# Fitting a minibinder to 1,4-dihydroxy-2-naphthoyl-CoA hydrolase

An exposed protein strand offers backbone hydrogen bonds, but a partner that takes them up must also accommodate the charged and aromatic side chains nearby. That is the problem facing an 82-residue minibinder at this site on bacterial 1,4-dihydroxy-2-naphthoyl-CoA hydrolase.

Target sequence: MRQVEVPFTVYWGDADPAQLIYYPNVFRYVAQAEHELFAQIGFTTIRMMRELGVANPRVHVEVDYERPLWVYDRGVCRLWVSQIGRSSLRLDFELVKDGEHEPAVKGHMVQVFVDMQAMRPVPIPEALRRALEVEEPGHAEPGHAAAS

Starting binder: MSLGEFHKFKVKFDIVPDDDGVVIEIRVTRDGHTMKYIFRLPPENVSAERVAEVDSNSAMKAVARAAAVEDPEDAEEEETVN

Folding the sequences together gives this model.
């Protein structure tokens, strides 16, 4: 399924006086990765709202803060589609610092696609579903032989 | 919590409908203690755009509170958002 990796750097503007990241700013990195994933397939939030009358609010989020993020720490935010339901989408994510194997931050989000007027669940738009189900070239799933 | 001392924590965020609109429930767990925050979006303000806005702001507020509290206690707070 679809995956993105977006680099991040903790800048002084993202941190508190002790040089530890101000933890709400983690969501900015995750949101940038989410935006990148949808932008790559042409289904930005604005397009879905304006052209399809559909929104995809988050209904559930879990985040584990496992390791500190300090000013000028660098890493990648990995975000991928982990489940595709009828009207729901689960996106998993990890923030992994350069040179480390274990995530500093990990979690997932569940979004439900709704009709904007009724605020009731609707099926994921078919074109979006197809785009989300396409595997990226050269990406191998865990436990499978790599495709060349 | 001193700024040089990191503690692991977990945040859970749920958006649920009820008779009076939408309720956003945030649970922050640190060192075995859970703080619960409740945000309510009134029926007249329910729209996909407002829910998305409250979802982002509420998550940021809960994380900021968890990061700022030195001795978190199990507590439940309710706040209405317009």
């Amino acid at each position: 399924m679809r995956q993105v990796e977006v680099p991040f750097t903790v800048y002084w503007g993202d941190a508190d006086p002790a040089q530890l990241i101000y933890y709400p700013n983690v969501f900015r990195y995750v949101a940038q990765a989410e935006h990148e994933l949808f932008a790559q397939i042409g289904f930005t939030t604005i397009r879905m709202m304006r052209e399809l009358g559909v929104a995809n609010p988050r209904v559930h989020v879990e985040v584990d803060y496992e390791r500190p993020l300090w000013v000028y720490d660098r890493g990648v935010c990995r975000l991928w589609v982990s489940q595709i339901g009828r009207s729901s989408l689960r996106l998993d994510f990890e923030l992994v610092k350069d040179g480390e194997h274990e995530p500093a931050v990990k979690g997932h989000m569940v979004q439900v696609f709704v009709d904007m007027q009724a605020m009731r669940p609707v099926p994921i738009p078919e074109a979006l579903r197809r785009a989300l189900e396409v595997e990226e070239p050269g990406h191998a799933e865990p436990g499978h032989a790599a495709a060349s | 919590m001193s700024l040089g001392e990191f503690h692991k924590f977990k945040v859970k965020f749920d958006i649920v409908p009820d008779d009076d609109g939408v309720v956003i429930e945030i649970r922050v767990t640190r060192d075995g203690h859970t703080m619960k925050y409740i945000f309510r979006l009134p029926p007249e303000n329910v729209s996909a755009e407002r829910v998305a806005e409250v979802d982002s702001n509420s998550a940021m507020k809960a994380v900021a509170r968890a990061a700022a509290v030195e001795d978190p206690e199990d507590a439940e707070e309710e706040e209405t958002v317009n």

All structures and binding outcomes here are computed predictions, not measurements. Each round alters the baseline, meaning the best design so far.

## Round 1: L3I

Is L3I predicted to make the binder stickier?

Result: No, it is predicted to be about equally sticky, and the baseline stays. In a binder loop, Leu3 only grazes target Ala18, and isoleucine merely brushes target Ala18 and Trp70. Such marginal contact probably leaves little to gain or lose.

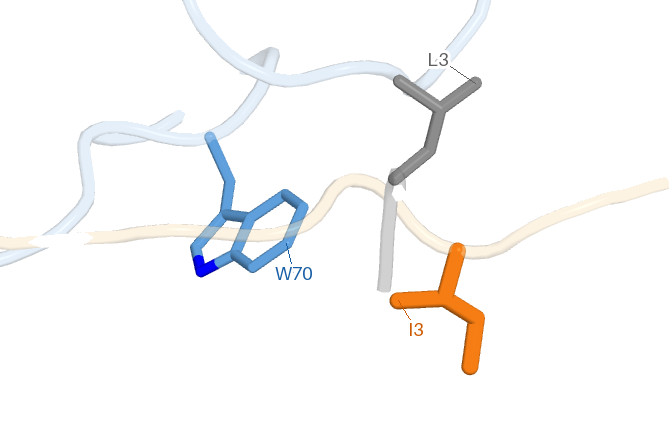
L3I near target Trp70, with the old binder laid onto the new pose, the old side chain gray, the new one orange and the target blue. Throughout, dashed lines are the polar contacts of just the one model drawn; the text follows the consensus of the predictions, so the two can differ.

## Round 2: F13G+A67L

Is F13G+A67L tolerated without loss of predicted affinity?

Result: Yes, predicted affinity is about unchanged, and neither change is kept. On the binder's strand, Gly13 gives up phenylalanine's packing against target Val61, retains their backbone hydrogen bond and adds one to target His60. On its helix, Leu67 reaches target Pro24 as well as Tyr23. The pose also shifts, so the separate effects are unclear.

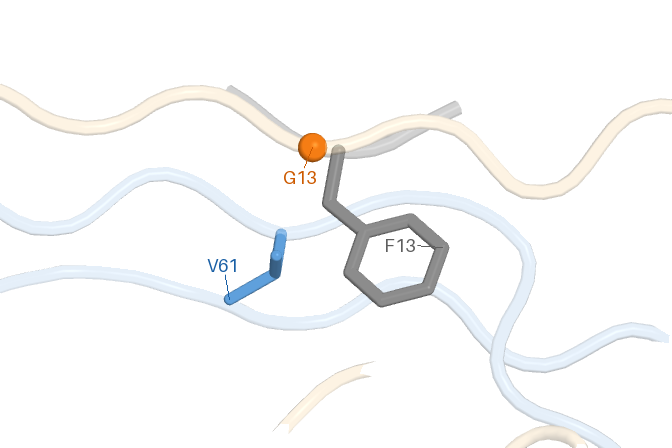
F13G beside target Val61.

## Round 3: F6E

Is the F6E variant expected to bind at least as well as the baseline?

Result: Yes, it roughly matches the baseline in prediction, without replacing it. Binder loop residue Phe6 lies against target Tyr23, Tyr65, Glu66, Arg67 and Pro68, whereas glutamate finds no lasting partner. The contacts do not explain why this loss costs so little.

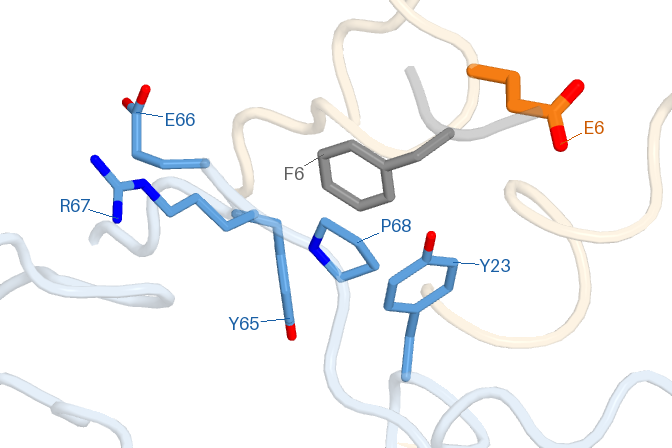
F6E with target Tyr23, Tyr65, Glu66, Arg67 and Pro68.

## Round 4: V63I

Does V63I reduce the binder's modelled hold on the target?

Result: No, the modelled hold is about the same, and valine stays. Binder helix residue Val63 touches target Tyr23, Pro24 and Tyr65. Isoleucine trades target Tyr65 for Phe27, plausibly an even exchange of aromatic neighbours.

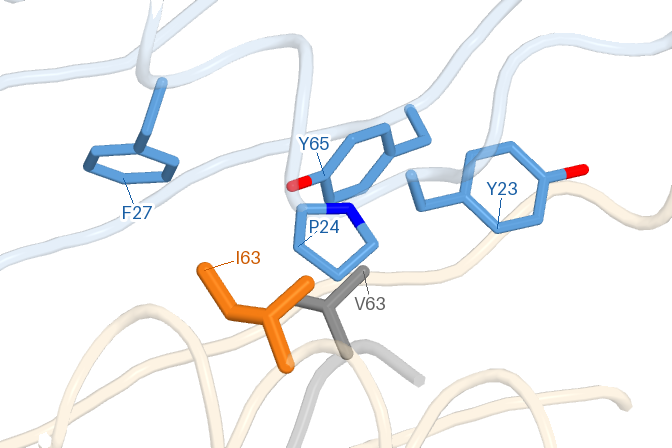
V63I among target Tyr23, Pro24, Phe27 and Tyr65.

## Round 5: F9L

After F9L, does predicted binding go down?

Result: No, predicted binding goes up, and this variant becomes the baseline. Like phenylalanine, Leu9 on the binder's strand nestles against target Tyr23 and Tyr65 and pairs with the latter's backbone. Binder His7 gains a backbone hydrogen bond to target Tyr23, while binder Lys10 stops packing against target Asp64. The smaller leucine may let the adjoining loop settle better.

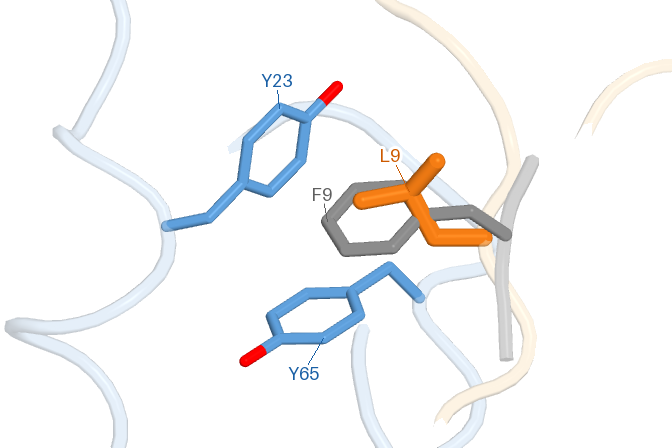
F9L beside target Tyr23 and Tyr65.

## Round 6: F6D

How would predicted binding shift with F6D?

Result: It is predicted to weaken, so the binder keeps Phe6. Aspartate forfeits the ring's contacts with target Leu20, Tyr23, Glu66, Arg67 and Pro68. Binder Ala64 and Ala67 also lose touch with target Tyr22 and Tyr23, respectively. Since glutamate is tolerated on the earlier baseline, these wider losses or the altered background may matter.

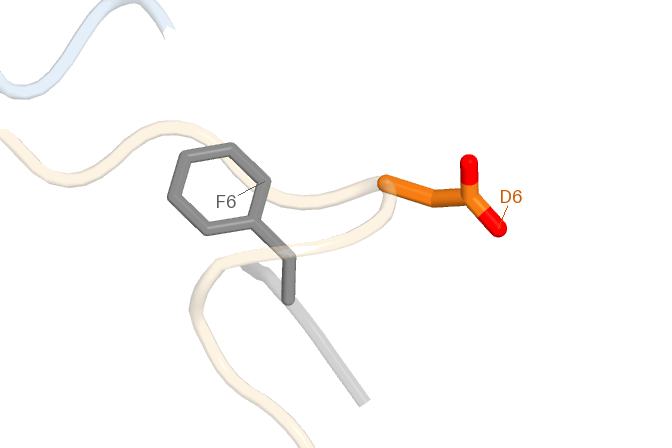
F6D, with the old binder laid onto the new pose and no target residue close enough to draw.

## Round 7: F13I

Is the binder expected to be stickier with F13I?

Result: Yes, it is predicted to be far stickier, and F13I joins the baseline. On the binder's strand, Ile13 preserves the backbone hydrogen bonds to target His60 and Val61 and the packing against Val61. Binder Ile15 and Asp55 gain packing against target Arg58. Isoleucine suits strands and may leave its neighbours more room, though the contacts hardly explain so large a gain.

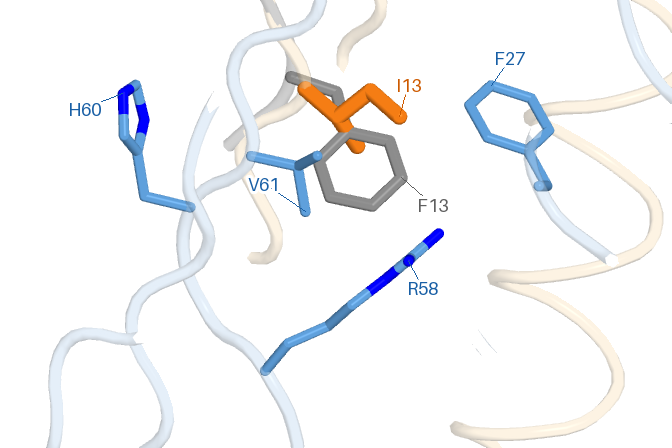
F13I with target Phe27, Arg58, His60 and Val61.

## Round 8: A64L

Can the binder take A64L without losing predicted affinity?

Result: No, much predicted affinity is lost, and the change is dropped. At this binder helix position, both alanine and leucine touch target Tyr22 and Pro24. However, binder Ile15 loses target Arg58, and binder Val63 loses target Phe27. The added bulk probably disturbs how the helix sits.

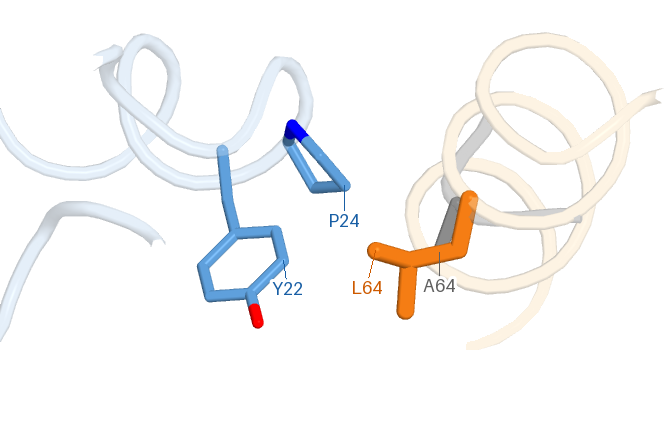
A64L against target Tyr22 and Pro24.

## Round 9: G4W

If the baseline sets the bar for predicted binding, does G4W reach it?

Result: Yes, it is predicted to bind about equally, and glycine stays. Binder loop residue Gly4 skims target Ala18 and Trp70, while tryptophan rests more fully on that alanine. This peripheral packing appears to add little.

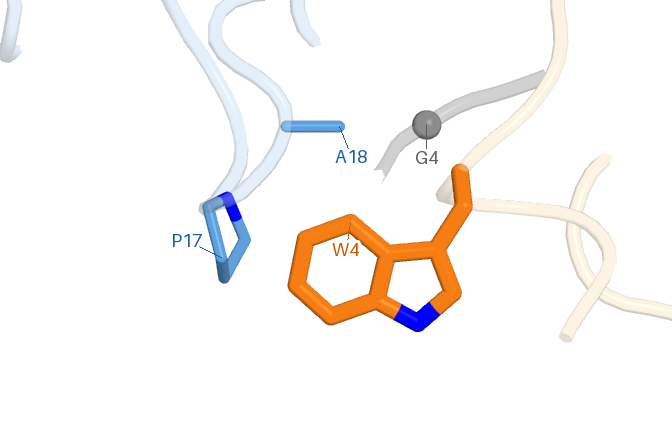
G4W near target Pro17 and Ala18.

## Round 10: A48P

Does A48P loosen the predicted hold?

Result: No, the predicted hold is essentially unaffected, and the baseline stands. Both Ala48 and Pro48 of the binder contact target Met119. Proline often disrupts helices, but may be tolerated because it sits early in this one.

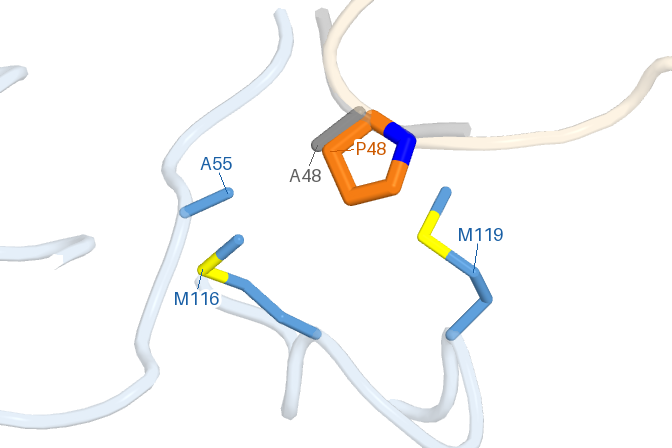
A48P with target Ala55, Met116 and Met119.

## Round 11: F6V

Does computed binding fall after F6V?

Result: Yes, computed binding falls, so the binder retains Phe6. Valine touches target Leu20, Pro68 and Trp70 but misses the ring's contacts with target Tyr23, Tyr65, Glu66 and Arg67. On this baseline, a small hydrophobic group seems unable to replace the ring's reach.

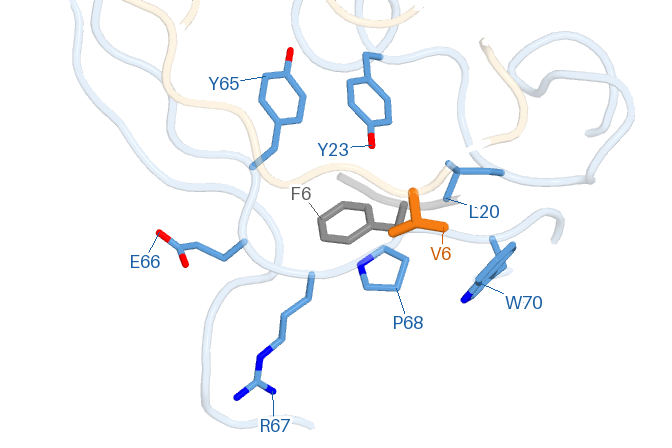
F6V amid target Leu20, Tyr23, Tyr65, Glu66, Arg67, Pro68 and Trp70.

## Round 12: V11Y+K12V

How would modelled binding respond to V11Y+K12V?

Result: It is expected to weaken, and neither strand change is kept. Binder Tyr11 retains valine's backbone pairing with target Val63 and contact with target Tyr65, adding packing against target Phe27 and Val63. Binder Val12 still touches target Glu62 but lacks lysine's complementary charge. Binder Lys10 also loses its salt bridge to target Asp64 and forms one with Glu62. Crowding or altered charge pairing could be responsible.

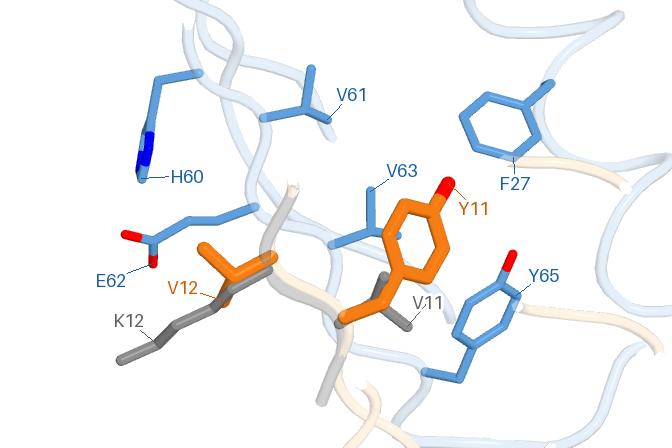
V11Y+K12V with target Phe27, His60, Val61, Glu62, Val63 and Tyr65.

## Round 13: L9Y+I15L

Does L9Y+I15L make the modelled binder stickier?

Result: No, it is predicted to be far less sticky, and the baseline stays. On the binder's strand, Tyr9 keeps leucine's contacts with target Tyr23 and Tyr65, while Leu15 holds target Val59 but loses Arg58. Binder Asp55 also stops packing against that arginine, and binder Ile13 loses its hydrogen bond to target His60. Either the restored ring or the changed branching may disturb the strand.

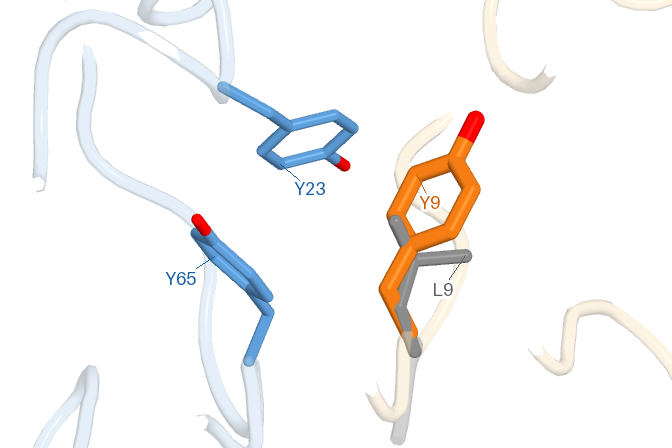
L9Y beside target Tyr23 and Tyr65.

## Round 14: I13W+A59H

Is I13W+A59H tolerated with computed affinity intact?

Result: No, computed affinity drops, and both changes are discarded. Binder Trp13 spreads across the target strand from Arg58 to Val61, while binder Ile15 and Asp55 lose their packing against Arg58. On the binder's helix, His59 replaces alanine's contact with target Phe27 with a hydrogen bond to target Tyr65. Bulk may displace useful packing, but neither change is tested alone.

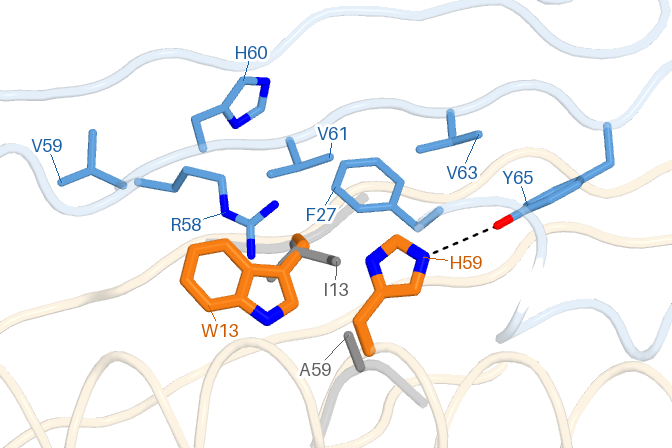
I13W+A59H with target Phe27, Arg58, Val59, His60, Val61, Val63 and Tyr65.

## Round 15: I13Q

Does I13Q at least equal the baseline in predicted binding?

Result: Yes, predicted binding is about equal, and isoleucine stays. Binder Gln13 loses packing against target Val61 but keeps the backbone hydrogen bonds to target His60 and Val61. New contacts elsewhere, including binder Met60 against target Phe27, may compensate. A hydrophobic side chain apparently is not essential here.

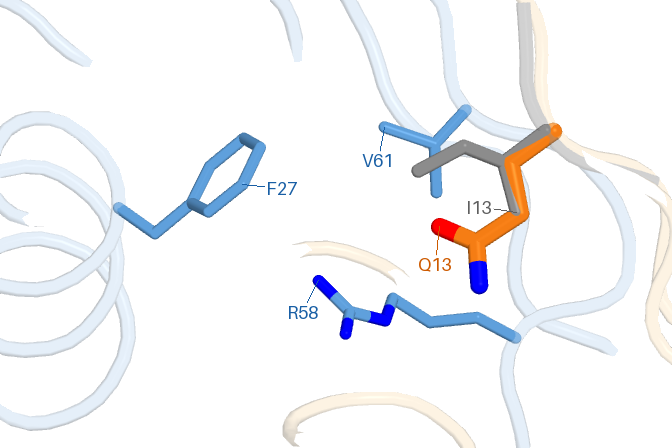
I13Q near target Phe27, Arg58 and Val61.

## Round 16: A64V

Is A64V expected to reduce the binder's hold?

Result: Yes, the predicted hold is reduced, so the binder keeps Ala64. Valine retains target Pro24 but loses Tyr22, and binder Ala59 and Val63 both part from target Phe27. As with leucine, the likely cause is too much bulk where the helix approaches the target.

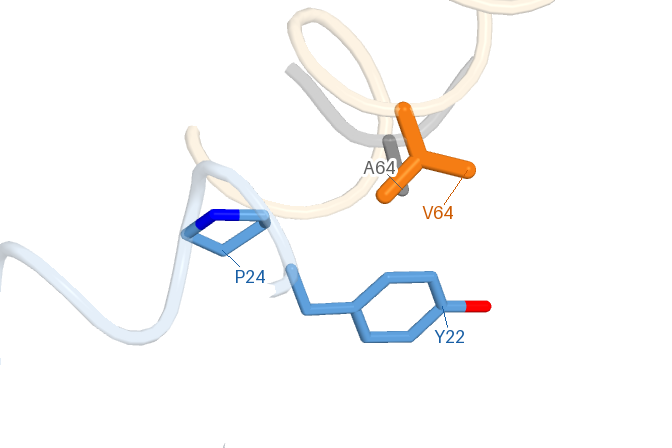
A64V beside target Tyr22 and Pro24.

## Round 17: I15Q+D55F

After I15Q+D55F, does predicted binding go down?

Result: No, predicted binding rises, and both changes enter the baseline. On the binder's strand, Gln15 keeps isoleucine's backbone pairing and packing with target Val59, and swaps packing against target Arg58 for a hydrogen bond to its backbone. On the binder's helix, Phe55 gives up aspartate's salt bridge to that arginine but still lies against it, and reaches target Val59 and Val61. Broader nonpolar coverage and the new hydrogen bond may outweigh the lost charge pair, though the credit cannot be divided.

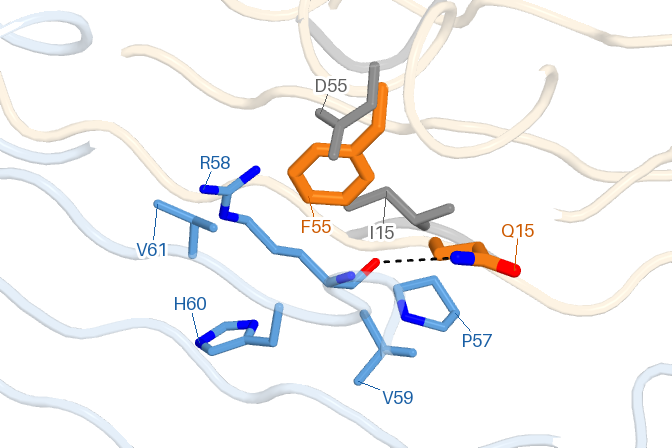
I15Q+D55F with target Pro57, Arg58, Val59, His60 and Val61.

## What this target wants from a binder

The best design carries F9L+F13I+I15Q+D55F and is predicted to bind far better than the start.

Final binder: MSLGEFHKLKVKIDQVPDDDGVVIEIRVTRDGHTMKYIFRLPPENVSAERVAEVFSNSAMKAVARAAAVEDPEDAEEEETVN

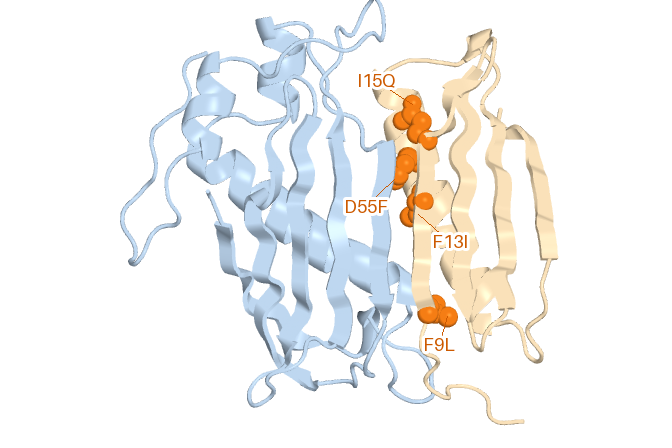
The final complex, with the target pale blue, the binder pale orange and side chains that differ from the start as orange spheres.

The predictions favor a binder strand whose positions 9, 11, 13 and 15 pair with the backbones of target Tyr65, Val63, Val61 and Val59. Along that strand, they prefer leucine to phenylalanine at 9, and a medium-sized isoleucine or glutamine at 13. Binder Lys10 and Lys12 complement the target's acidic Glu62, Asp64 and Glu66.

On the binder's helix, Ala59, Met60, Val63, Ala64 and Ala67 cover the target patch formed by Tyr22, Tyr23, Pro24 and Phe27, with small alanine favored at binder position 64. The predictions also favor binder Phe55 together with Gln15, and the broad ring of loop residue Phe6, although glutamate matches that ring in the starting design.

In the binder, the predictions argue against leucine or valine at 64, aspartate or valine at 6, and the combinations V11Y+K12V, L9Y+I15L and I13W+A59H. Each of those combinations puts a large aromatic group on the pairing strand, a suggestive pattern that the paired changes cannot prove.